# Reshaping a nanobody's interface with ribosomal protein eL33

A surface that sets nonpolar side chains beside charged ones poses a chemical problem: a binder must cover the former without stranding the latter away from water or a partner. The site on archaeal eL33, a protein of the large ribosomal subunit, was such a surface, with valines and leucines lying near arginines and an aspartate.

Target sequence: MVYAMRAVIVSFRRSGNNQYERYALIRIDGVEDYKSAHKYIGRKVIWIHPRTRTRIHGKIIRVHGKNGIVLASFRRGLPGQALGTSVELR

Starting nanobody (VHH): DVQLVESGGGVVQPGGSLRLSCVASGYTGSFLYMGWYRQAPGKEREKVAHISLSGTTEYADSAKGRFTISRDESKNTVYLQMNSLRPEDTAAYYCRALGSRNYRFYWGQGTLVTVSS

Modelled complex:
């Protein structure tokens, strides 16, 4: 089975001292501008904890900036170790 | 300018081992992840393994149990230890990294691995 990287958590939106964040910026492979990113609004994303395999569901809610980054809202806060890891893109 | 330079490729017999290295230069900051892809002749480039800044690893099914990815943060270097090599592992192996400040993907030039008797 071929493993393919499609989307990566690149940053969190932080509030105060909380290191668990519901909102994350995502870089989607091959998506480099606003127009390309816009078509992903509404797409579901799933983050899977590397150790426990717990799944945290989210949704792409808007484009962030002009370079193809998207913002996703997750049902629960992601741990800090999610930074730089893959998400499944539905 | 950012450069990713792979090394450690070569010719090895089936069952052998190789250790690939990829050194990144020209980037101010950390990489959110570094990893390895490979492309065999006539095939699509496929992911092999990735490791995040926090040390979280992800492996393709074909690599699990045989390959180990690691990184050295002080040297901006990622390694791929390949054990129990098979002819099917013959490919060009490419390093890939994702910049923490600009969120851009970078590619290396590749290093050739040939597994044959």
């Amino acid at each position: 089975m071929v493993y393919a990287m499609r989307a990566v958590i690149v940053s969190f939106r932080r509030s105060g001292n909380n290191q668990y964040e519901r909102y994350a910026l995502i870089r989607i492979d091959g998506v480099e501008d606003y127009k390309s990113a816009h078509k992903y609004i509404g797409r579901k994303v799933i983050w899977i904890h590397p150790r426990t395999r717990t799944r945290i569901h989210g949704k792409i809610i808007r484009v962030h900036g002009k370079n193809g980054i998207v913002l996703a809202s997750f049902r629960r806060g992601l741990p800090g170790q999610a930074l730089g890891t893959s998400v499944e893109l539905r | 300018d950012v450069q990713l330079v792979e090394s450690g490729g070569g010719v090895v017999q089936p069952g052998g081992s190789l250790r690939l290295s990829c050194v990144a230069s020209g980037y101010t900051g950390s990489f959110l992840y570094m990893g390895w892809y490979r492309q065999a002749p006539g095939k699509e480039r496929e992911k092999v393994a990735h490791i995040s800044l926090s040390g979280t690893t992800e492996y393709a099914d074909s690599a699990k149990g045989r390959f180990t990815i690691s990184r050295d943060e002080s040297k901006n270097t990622v390694y791929l230890q390949m054990n129990s090599l098979r002819p099917e592992d013959t490919a060009a192996y490419y390093c890939r990294a994702l910049g923490s400040r600009n969120y851009r993907f970078y590619w290396g030039q590749g290093t050739l691995v040939t597994v044959s008797s």

Residues are numbered sequentially along each chain, not by an antibody scheme. All structures and binding changes described here were computed, not measured in the lab. Each variant carried replacements in the nanobody and was compared with the parent, the best design up to that point.

In the starting model, the nanobody's CDR1 lay against target Val8, Val10 and Leu83, and its CDR2 met target Pro50 and Gly84 through Ser86. CDR3 covered target Val8, Val10, Ile69 and the oppositely charged Arg27 and Asp29.

1. His50Tyr and Ser54Asp, both in CDR2, had a negative predicted effect. His50 had made no steady contact, and Ser54 had only grazed target Gln81. The variant could not be placed on the target with confidence, so the contacts did not reveal whether the larger ring or the new charge was responsible.

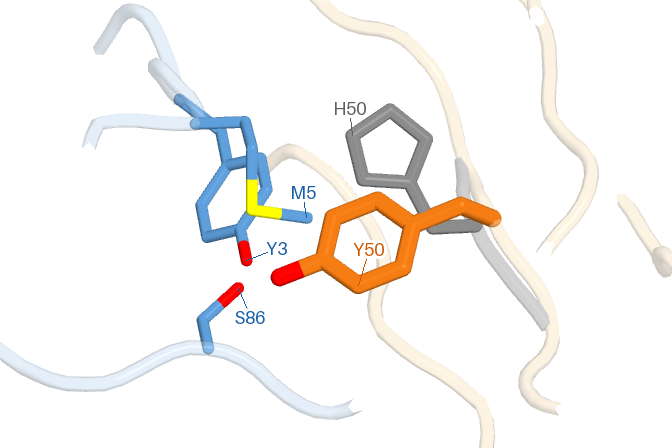
His50Tyr near target Tyr3, Met5 and Ser86, with the variant laid onto the parent's pose; in all close-ups the old side chain is gray, the new one orange and target residues blue. Dashes in these pictures mark polar contacts in a single prediction; only those that persist from model to model count as bonds in the text.

2. Ser52Tyr in CDR2 with Phe105Glu in CDR3 was strongly disfavored by the calculation. Ser52 had rested on target Gly84, and Phe105 on target Arg27 and Asp29. No reliable pose emerged. A serine so close to a glycine may leave little room for a ring, although the two replacements were not separated.

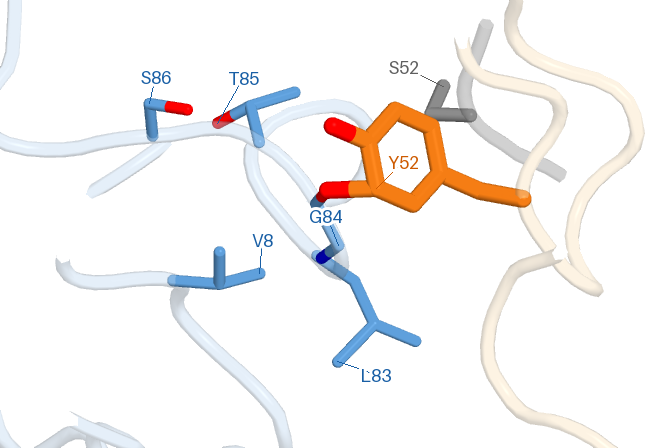
Ser52Tyr with target Val8, Leu83, Gly84, Thr85 and Ser86.

3. For Arg96Tyr and Tyr103Trp in CDR3, the predicted effect was large and negative. Arg96 had formed a salt bridge with target Asp29. Tyr103 had covered target Val10 and Ile69 while its backbone hydrogen-bonded to Arg27. The binding arrangement became uncertain, perhaps through loss of the charge pair, crowding by tryptophan, or both.

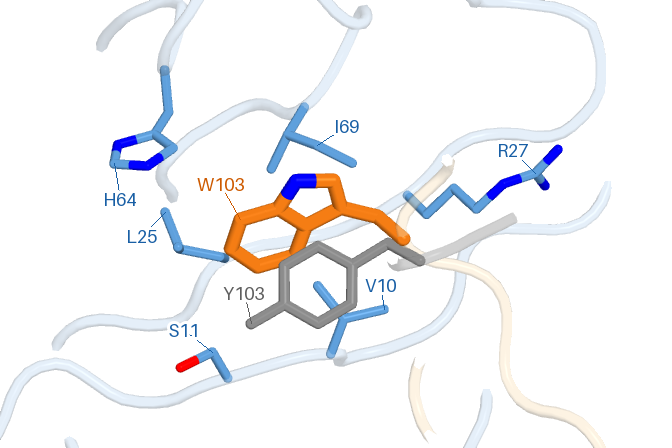
Tyr103Trp among target Val10, Ser11, Leu25, Arg27, His64 and Ile69.

4. Phe105Leu alone was disfavored by the calculation. Leucine still lay against target Arg27 but no longer reached Asp29. The smaller, branched side chain may have covered this charged patch less well than the flat ring, while offering no polar interaction in return.

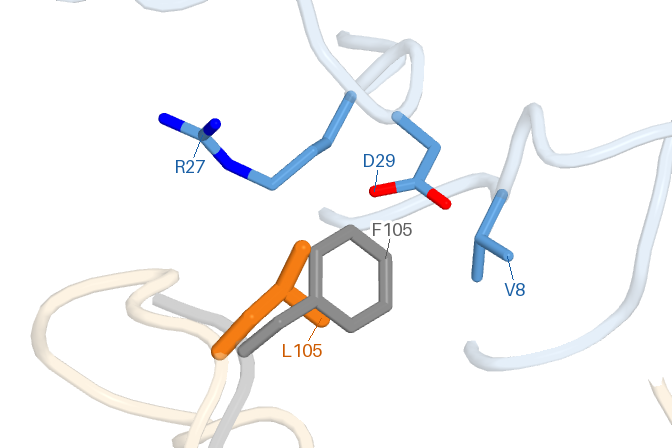
Phe105Leu beside target Val8, Arg27 and Asp29.

5. Thr56Ile in CDR2 was neutral in the prediction. Isoleucine, which shares threonine's branching near the backbone, kept the contacts with target Pro50 and Thr85 and added Gln81. The extra contact brought no evident benefit, and the starting design remained the parent.

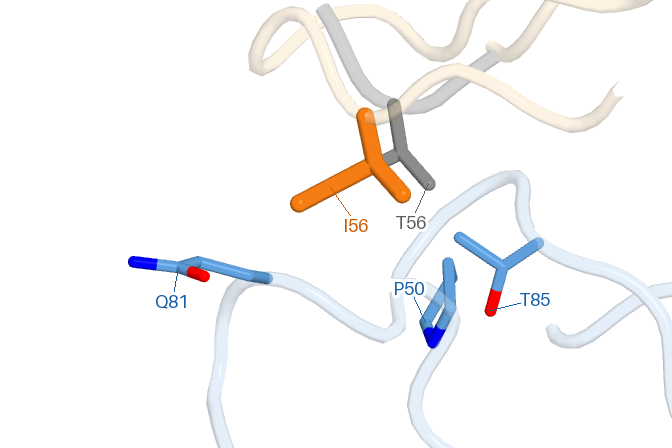
Thr56Ile with target Pro50, Gln81 and Thr85.

6. Leu32Ser in CDR1 and Tyr59Trp in CDR2 together had a strongly negative predicted effect. Leu32 had nestled against target Val10 and Leu83, whereas Tyr59 had no persistent contact. The variant lacked a trustworthy pose. Stripping nonpolar surface from position 32 was the more obvious suspect, but tryptophan could also have contributed.

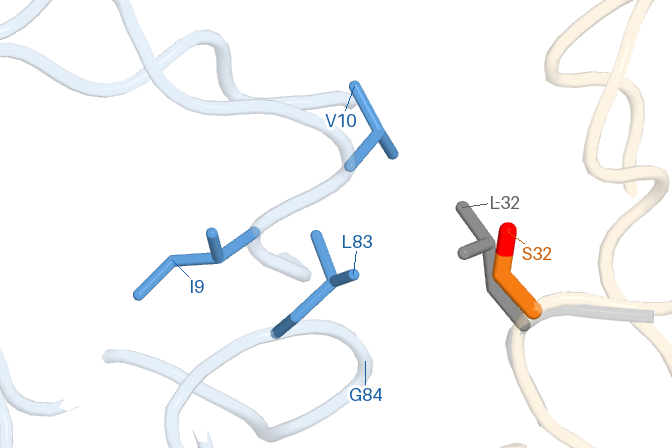
Leu32Ser near target Ile9, Val10, Leu83 and Gly84.

7. The calculation disfavored His50Asn in CDR2 combined with Arg96Gly in CDR3. Glycine gave up the salt bridge to target Asp29, and Asn50 merely brushed target Met5. The nanobody shifted, bringing its Tyr37 onto target Ala4 and taking its Phe105 off target Arg27. The charge pair may have helped hold the original orientation.

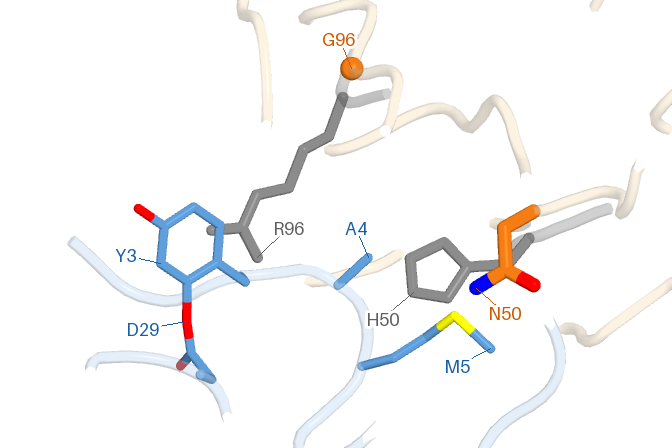
His50Asn and Arg96Gly with target Tyr3, Ala4, Met5 and Asp29.

8. Leu53Ile in CDR2 had a positive predicted effect. Leucine had found no steady partner, but isoleucine settled against target Leu83. Because the two are isomers, the gain probably came from shape: moving the branch point brought nonpolar surface onto a nonpolar neighbor. This variant became the parent.

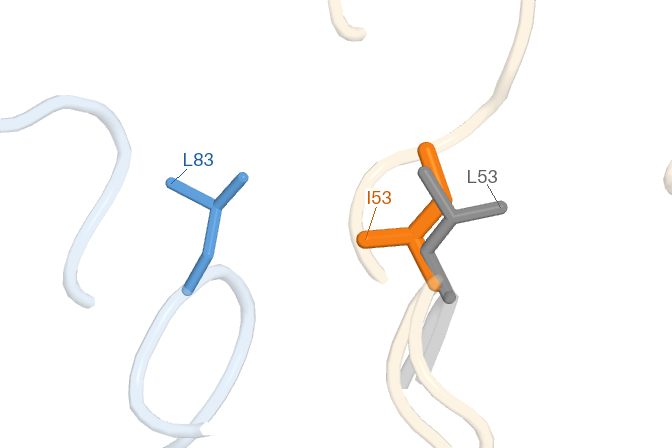
Leu53Ile beside target Leu83.

9. With Ser54Tyr in CDR2, the prediction was essentially unchanged. Serine's faint contact with target Gln81 gave way to tyrosine lying on Leu83. The nanobody's Leu32 and Ile53 already touched that leucine, so further cover may have added little. The replacement was not kept.

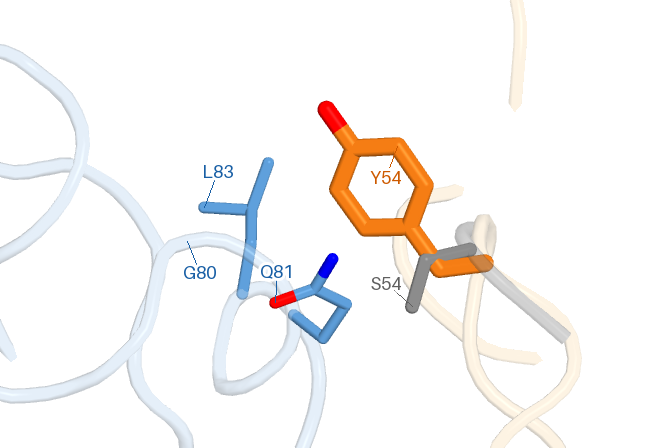
Ser54Tyr near target Gly80, Gln81 and Leu83.

10. Thr56Ile, now paired with Asn102Asp in CDR3, was favored by the calculation. Ile56 again added target Gln81 to Pro50 and Thr85. Asn102 had skimmed target Arg27, and Asp102 made no lasting contact. Since Thr56Ile had been neutral on the earlier parent, the gain may have involved aspartate's longer-range attraction to Arg27, but the contacts did not establish this. Both replacements were carried forward.

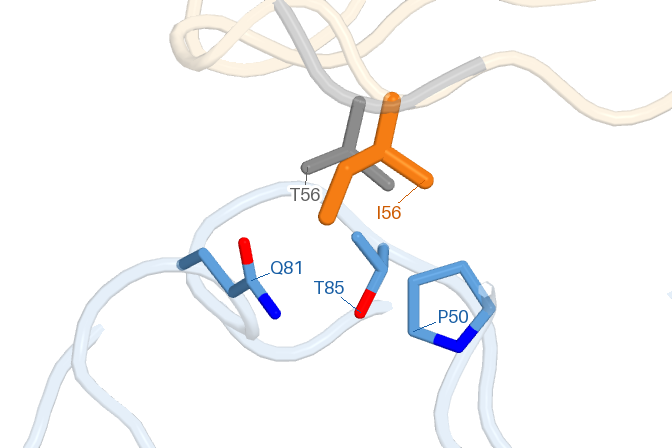
Thr56Ile against target Pro50, Gln81 and Thr85.

11. The predicted effect of Ile56Leu in CDR2 with Leu98Arg in CDR3 was sharply negative. Ile56 had touched target Pro50, Gln81 and Thr85, and Leu98 had covered target Val8. No dependable pose was found. A charged arginine would be a poor partner for valine, though the altered branching at position 56 might also have mattered.

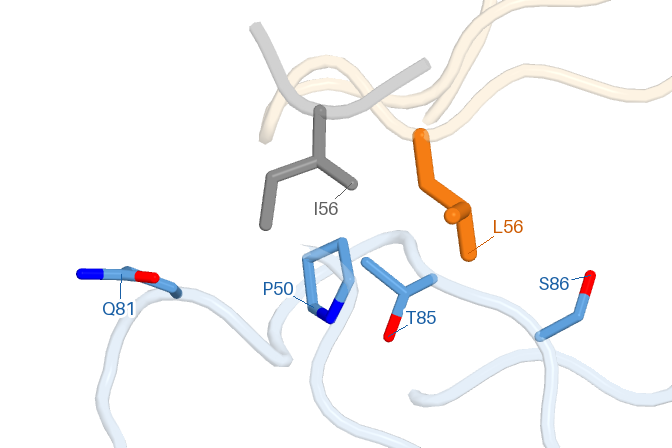
Ile56Leu with target Pro50, Gln81, Thr85 and Ser86.

12. Leu32Ile in CDR1 was disfavored by the calculation. Isoleucine kept both target partners, Val10 and Leu83, and the nanobody's Leu98 even gained a contact with Val10. These contacts did not account for the decline, which suggested that the precise shape at position 32 mattered in addition to its nonpolar character.

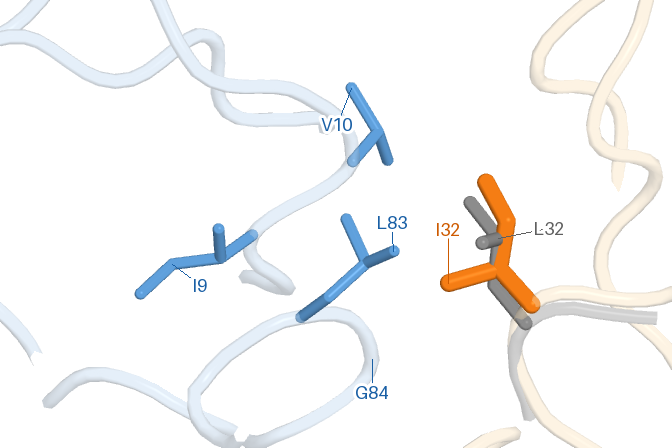
Leu32Ile among target Ile9, Val10, Leu83 and Gly84.

13. Ser54Asn in CDR2 together with Phe105Glu in CDR3 gave a positive predicted effect. In this parent, Ser54 had lain against target Gln81 and hydrogen-bonded to its backbone; Asn54 only brushed Gly80, Gln81 and Leu83. Glu105 stayed against target Arg27 but sat near the like charge of Asp29. Attraction to the arginine may have helped, yet the contacts offered no clear explanation, and neither replacement could be credited alone. Both entered the parent.

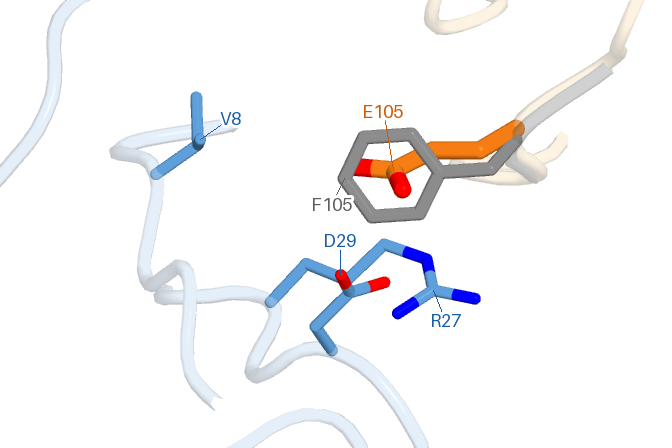
Phe105Glu beside target Val8, Arg27 and Asp29.

14. Tyr103Leu with the reversion Glu105Phe, both in CDR3, was disfavored by the calculation. Leu103 preserved the contacts with target Val10 and Ile69 and the backbone hydrogen bond to Arg27. Phe105 lay across target Arg6, Arg27 and Asp29. Broader contact thus brought no advantage, and the loss of either the tyrosine ring or the negative charge could have been the cause.

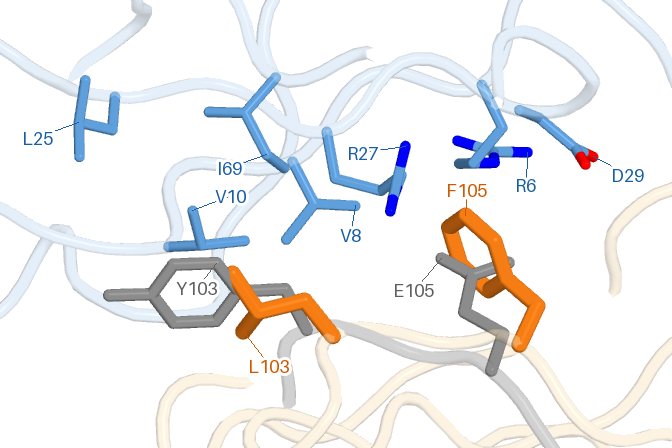
Tyr103Leu and Glu105Phe with target Arg6, Val8, Val10, Leu25, Arg27, Asp29 and Ile69.

15. For the charge reversal Glu105Lys, the predicted effect was negative. Lysine formed salt bridges with target Asp29 and Glu32, but brought a positive charge close to Arg27, against which glutamate had rested. This single replacement suggested that suiting Arg27 mattered more here than pairing with the target's acids.

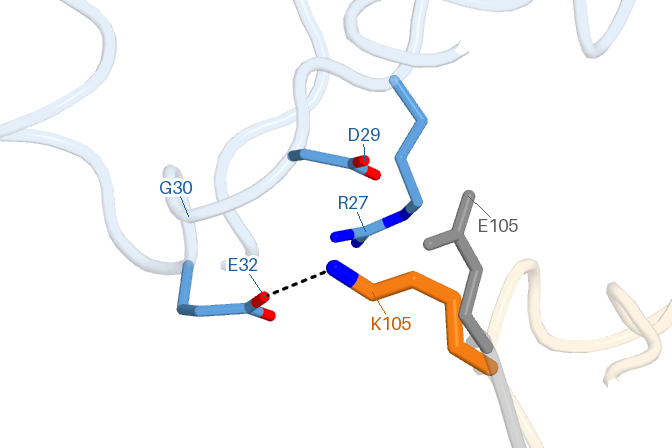
Glu105Lys near target Arg27, Asp29, Gly30 and Glu32.

16. Leu32Asp in CDR1 was heavily disfavored by the calculation. Leucine had fitted against target Val10 and Leu83, and without it no convincing pose remained. Neither nonpolar neighbor could compensate a carboxylate for its lost water, a likely reason for so large an effect from one replacement.

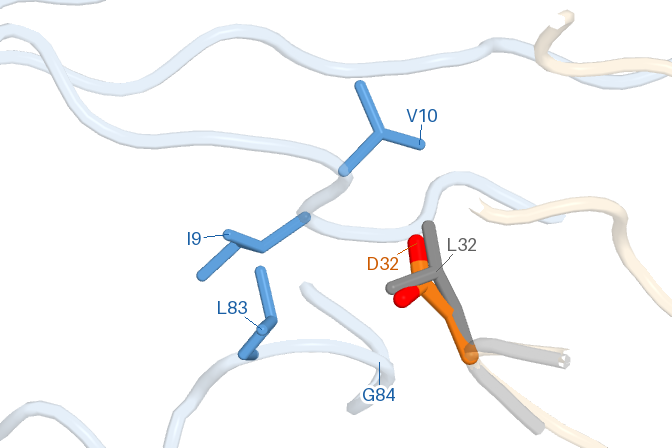
Leu32Asp near target Ile9, Val10, Leu83 and Gly84, with the variant superimposed on the parent's pose.

17. Glu58Asn in CDR2 and Leu98Glu in CDR3 produced a large negative predicted effect. Glu58 had hydrogen-bonded to both the backbone and side chain of target Ser86, and Leu98 had covered target Val8. The variant's placement was unreliable. The shorter asparagine may have fallen short of the serine, and a charge would suit the valine poorly, but their shares could not be separated.

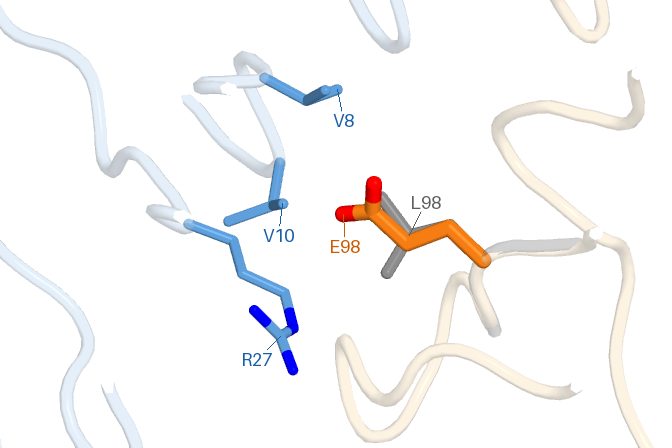
Leu98Glu near target Val8, Val10 and Arg27, with the variant superimposed on the parent's pose.

18. Tyr103Lys in CDR3 made no appreciable difference to the prediction. Lysine lost the contact with target Ile69 but kept Val10, presumably through its hydrocarbon stem, and the backbone hydrogen bond to Arg27 persisted. The ring therefore appeared dispensable in this setting. With no gain, the parent kept tyrosine.

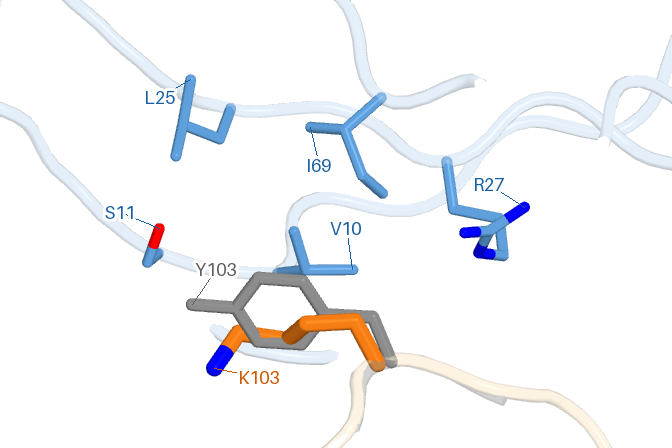
Tyr103Lys with target Val10, Ser11, Leu25, Arg27 and Ile69.

19. Arg96Tyr with Tyr103Met in CDR3 was strongly disfavored by the calculation. Tyr96 only grazed target Arg27, and the salt bridge to Asp29 was gone. Met103 retained target Val10 but lost Ile69 and the backbone hydrogen bond, while the nanobody's Leu98 gained a contact with Arg27. Because position 103 had tolerated lysine, losing Arg96 seemed the likelier cause, although it was never replaced alone.

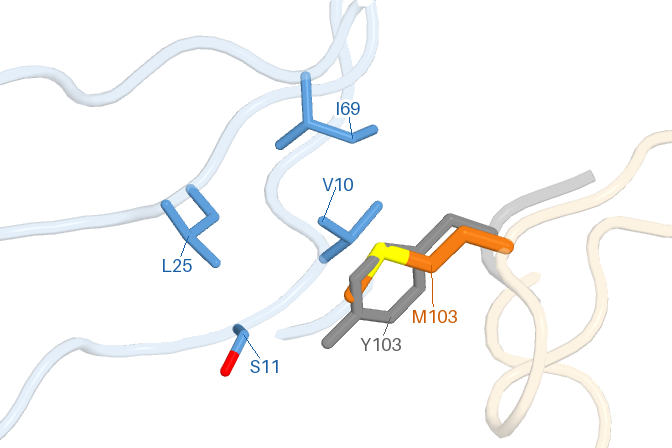
Tyr103Met among target Val10, Ser11, Leu25 and Ile69.

The best design overall was variant 13, which carried Leu53Ile, Ser54Asn, Thr56Ile, Asn102Asp and Phe105Glu. The calculation favored it by a wide margin over the start, and its interface was modelled with confidence. It retained the main starting contacts, with Ile53 now on target Leu83 and framework Lys47 against target Arg6.

Final nanobody: DVQLVESGGGVVQPGGSLRLSCVASGYTGSFLYMGWYRQAPGKEREKVAHISINGITEYADSAKGRFTISRDESKNTVYLQMNSLRPEDTAAYYCRALGSRDYREYWGQGTLVTVSS

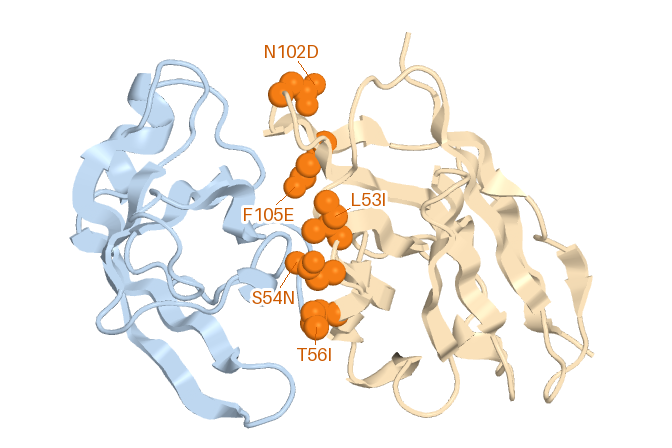
The final complex, with the target pale blue, the nanobody pale orange and the side chains that differ from the start as orange spheres.

For this target, the predictions favored well-shaped nonpolar cover of Val8, Val10 and Leu83. On the nanobody, that meant leucine at 32, isoleucine at 53, and Tyr33 and Leu98 over the target's Val8. Position 103 accepted tyrosine or lysine, each touching target Val10 and keeping the backbone hydrogen bond to Arg27. Position 56 took threonine or isoleucine against target Pro50 and Thr85, and position 54 accommodated varied side chains.

Around that core, the favored designs kept a small Ser52 against target Gly84, Glu58 bonded to target Ser86, and Arg96 paired with target Asp29, though the evidence for all three came from double replacements. Beside target Arg27, glutamate at 105 was preferred to lysine. The predictions argued against a charge or even altered branching at position 32 and, less directly, against either charge at 98, a bulky ring at 52 or the loss of Arg96. Extra contacts and salt bridges were not enough in themselves, since several variants gained them with no predicted benefit.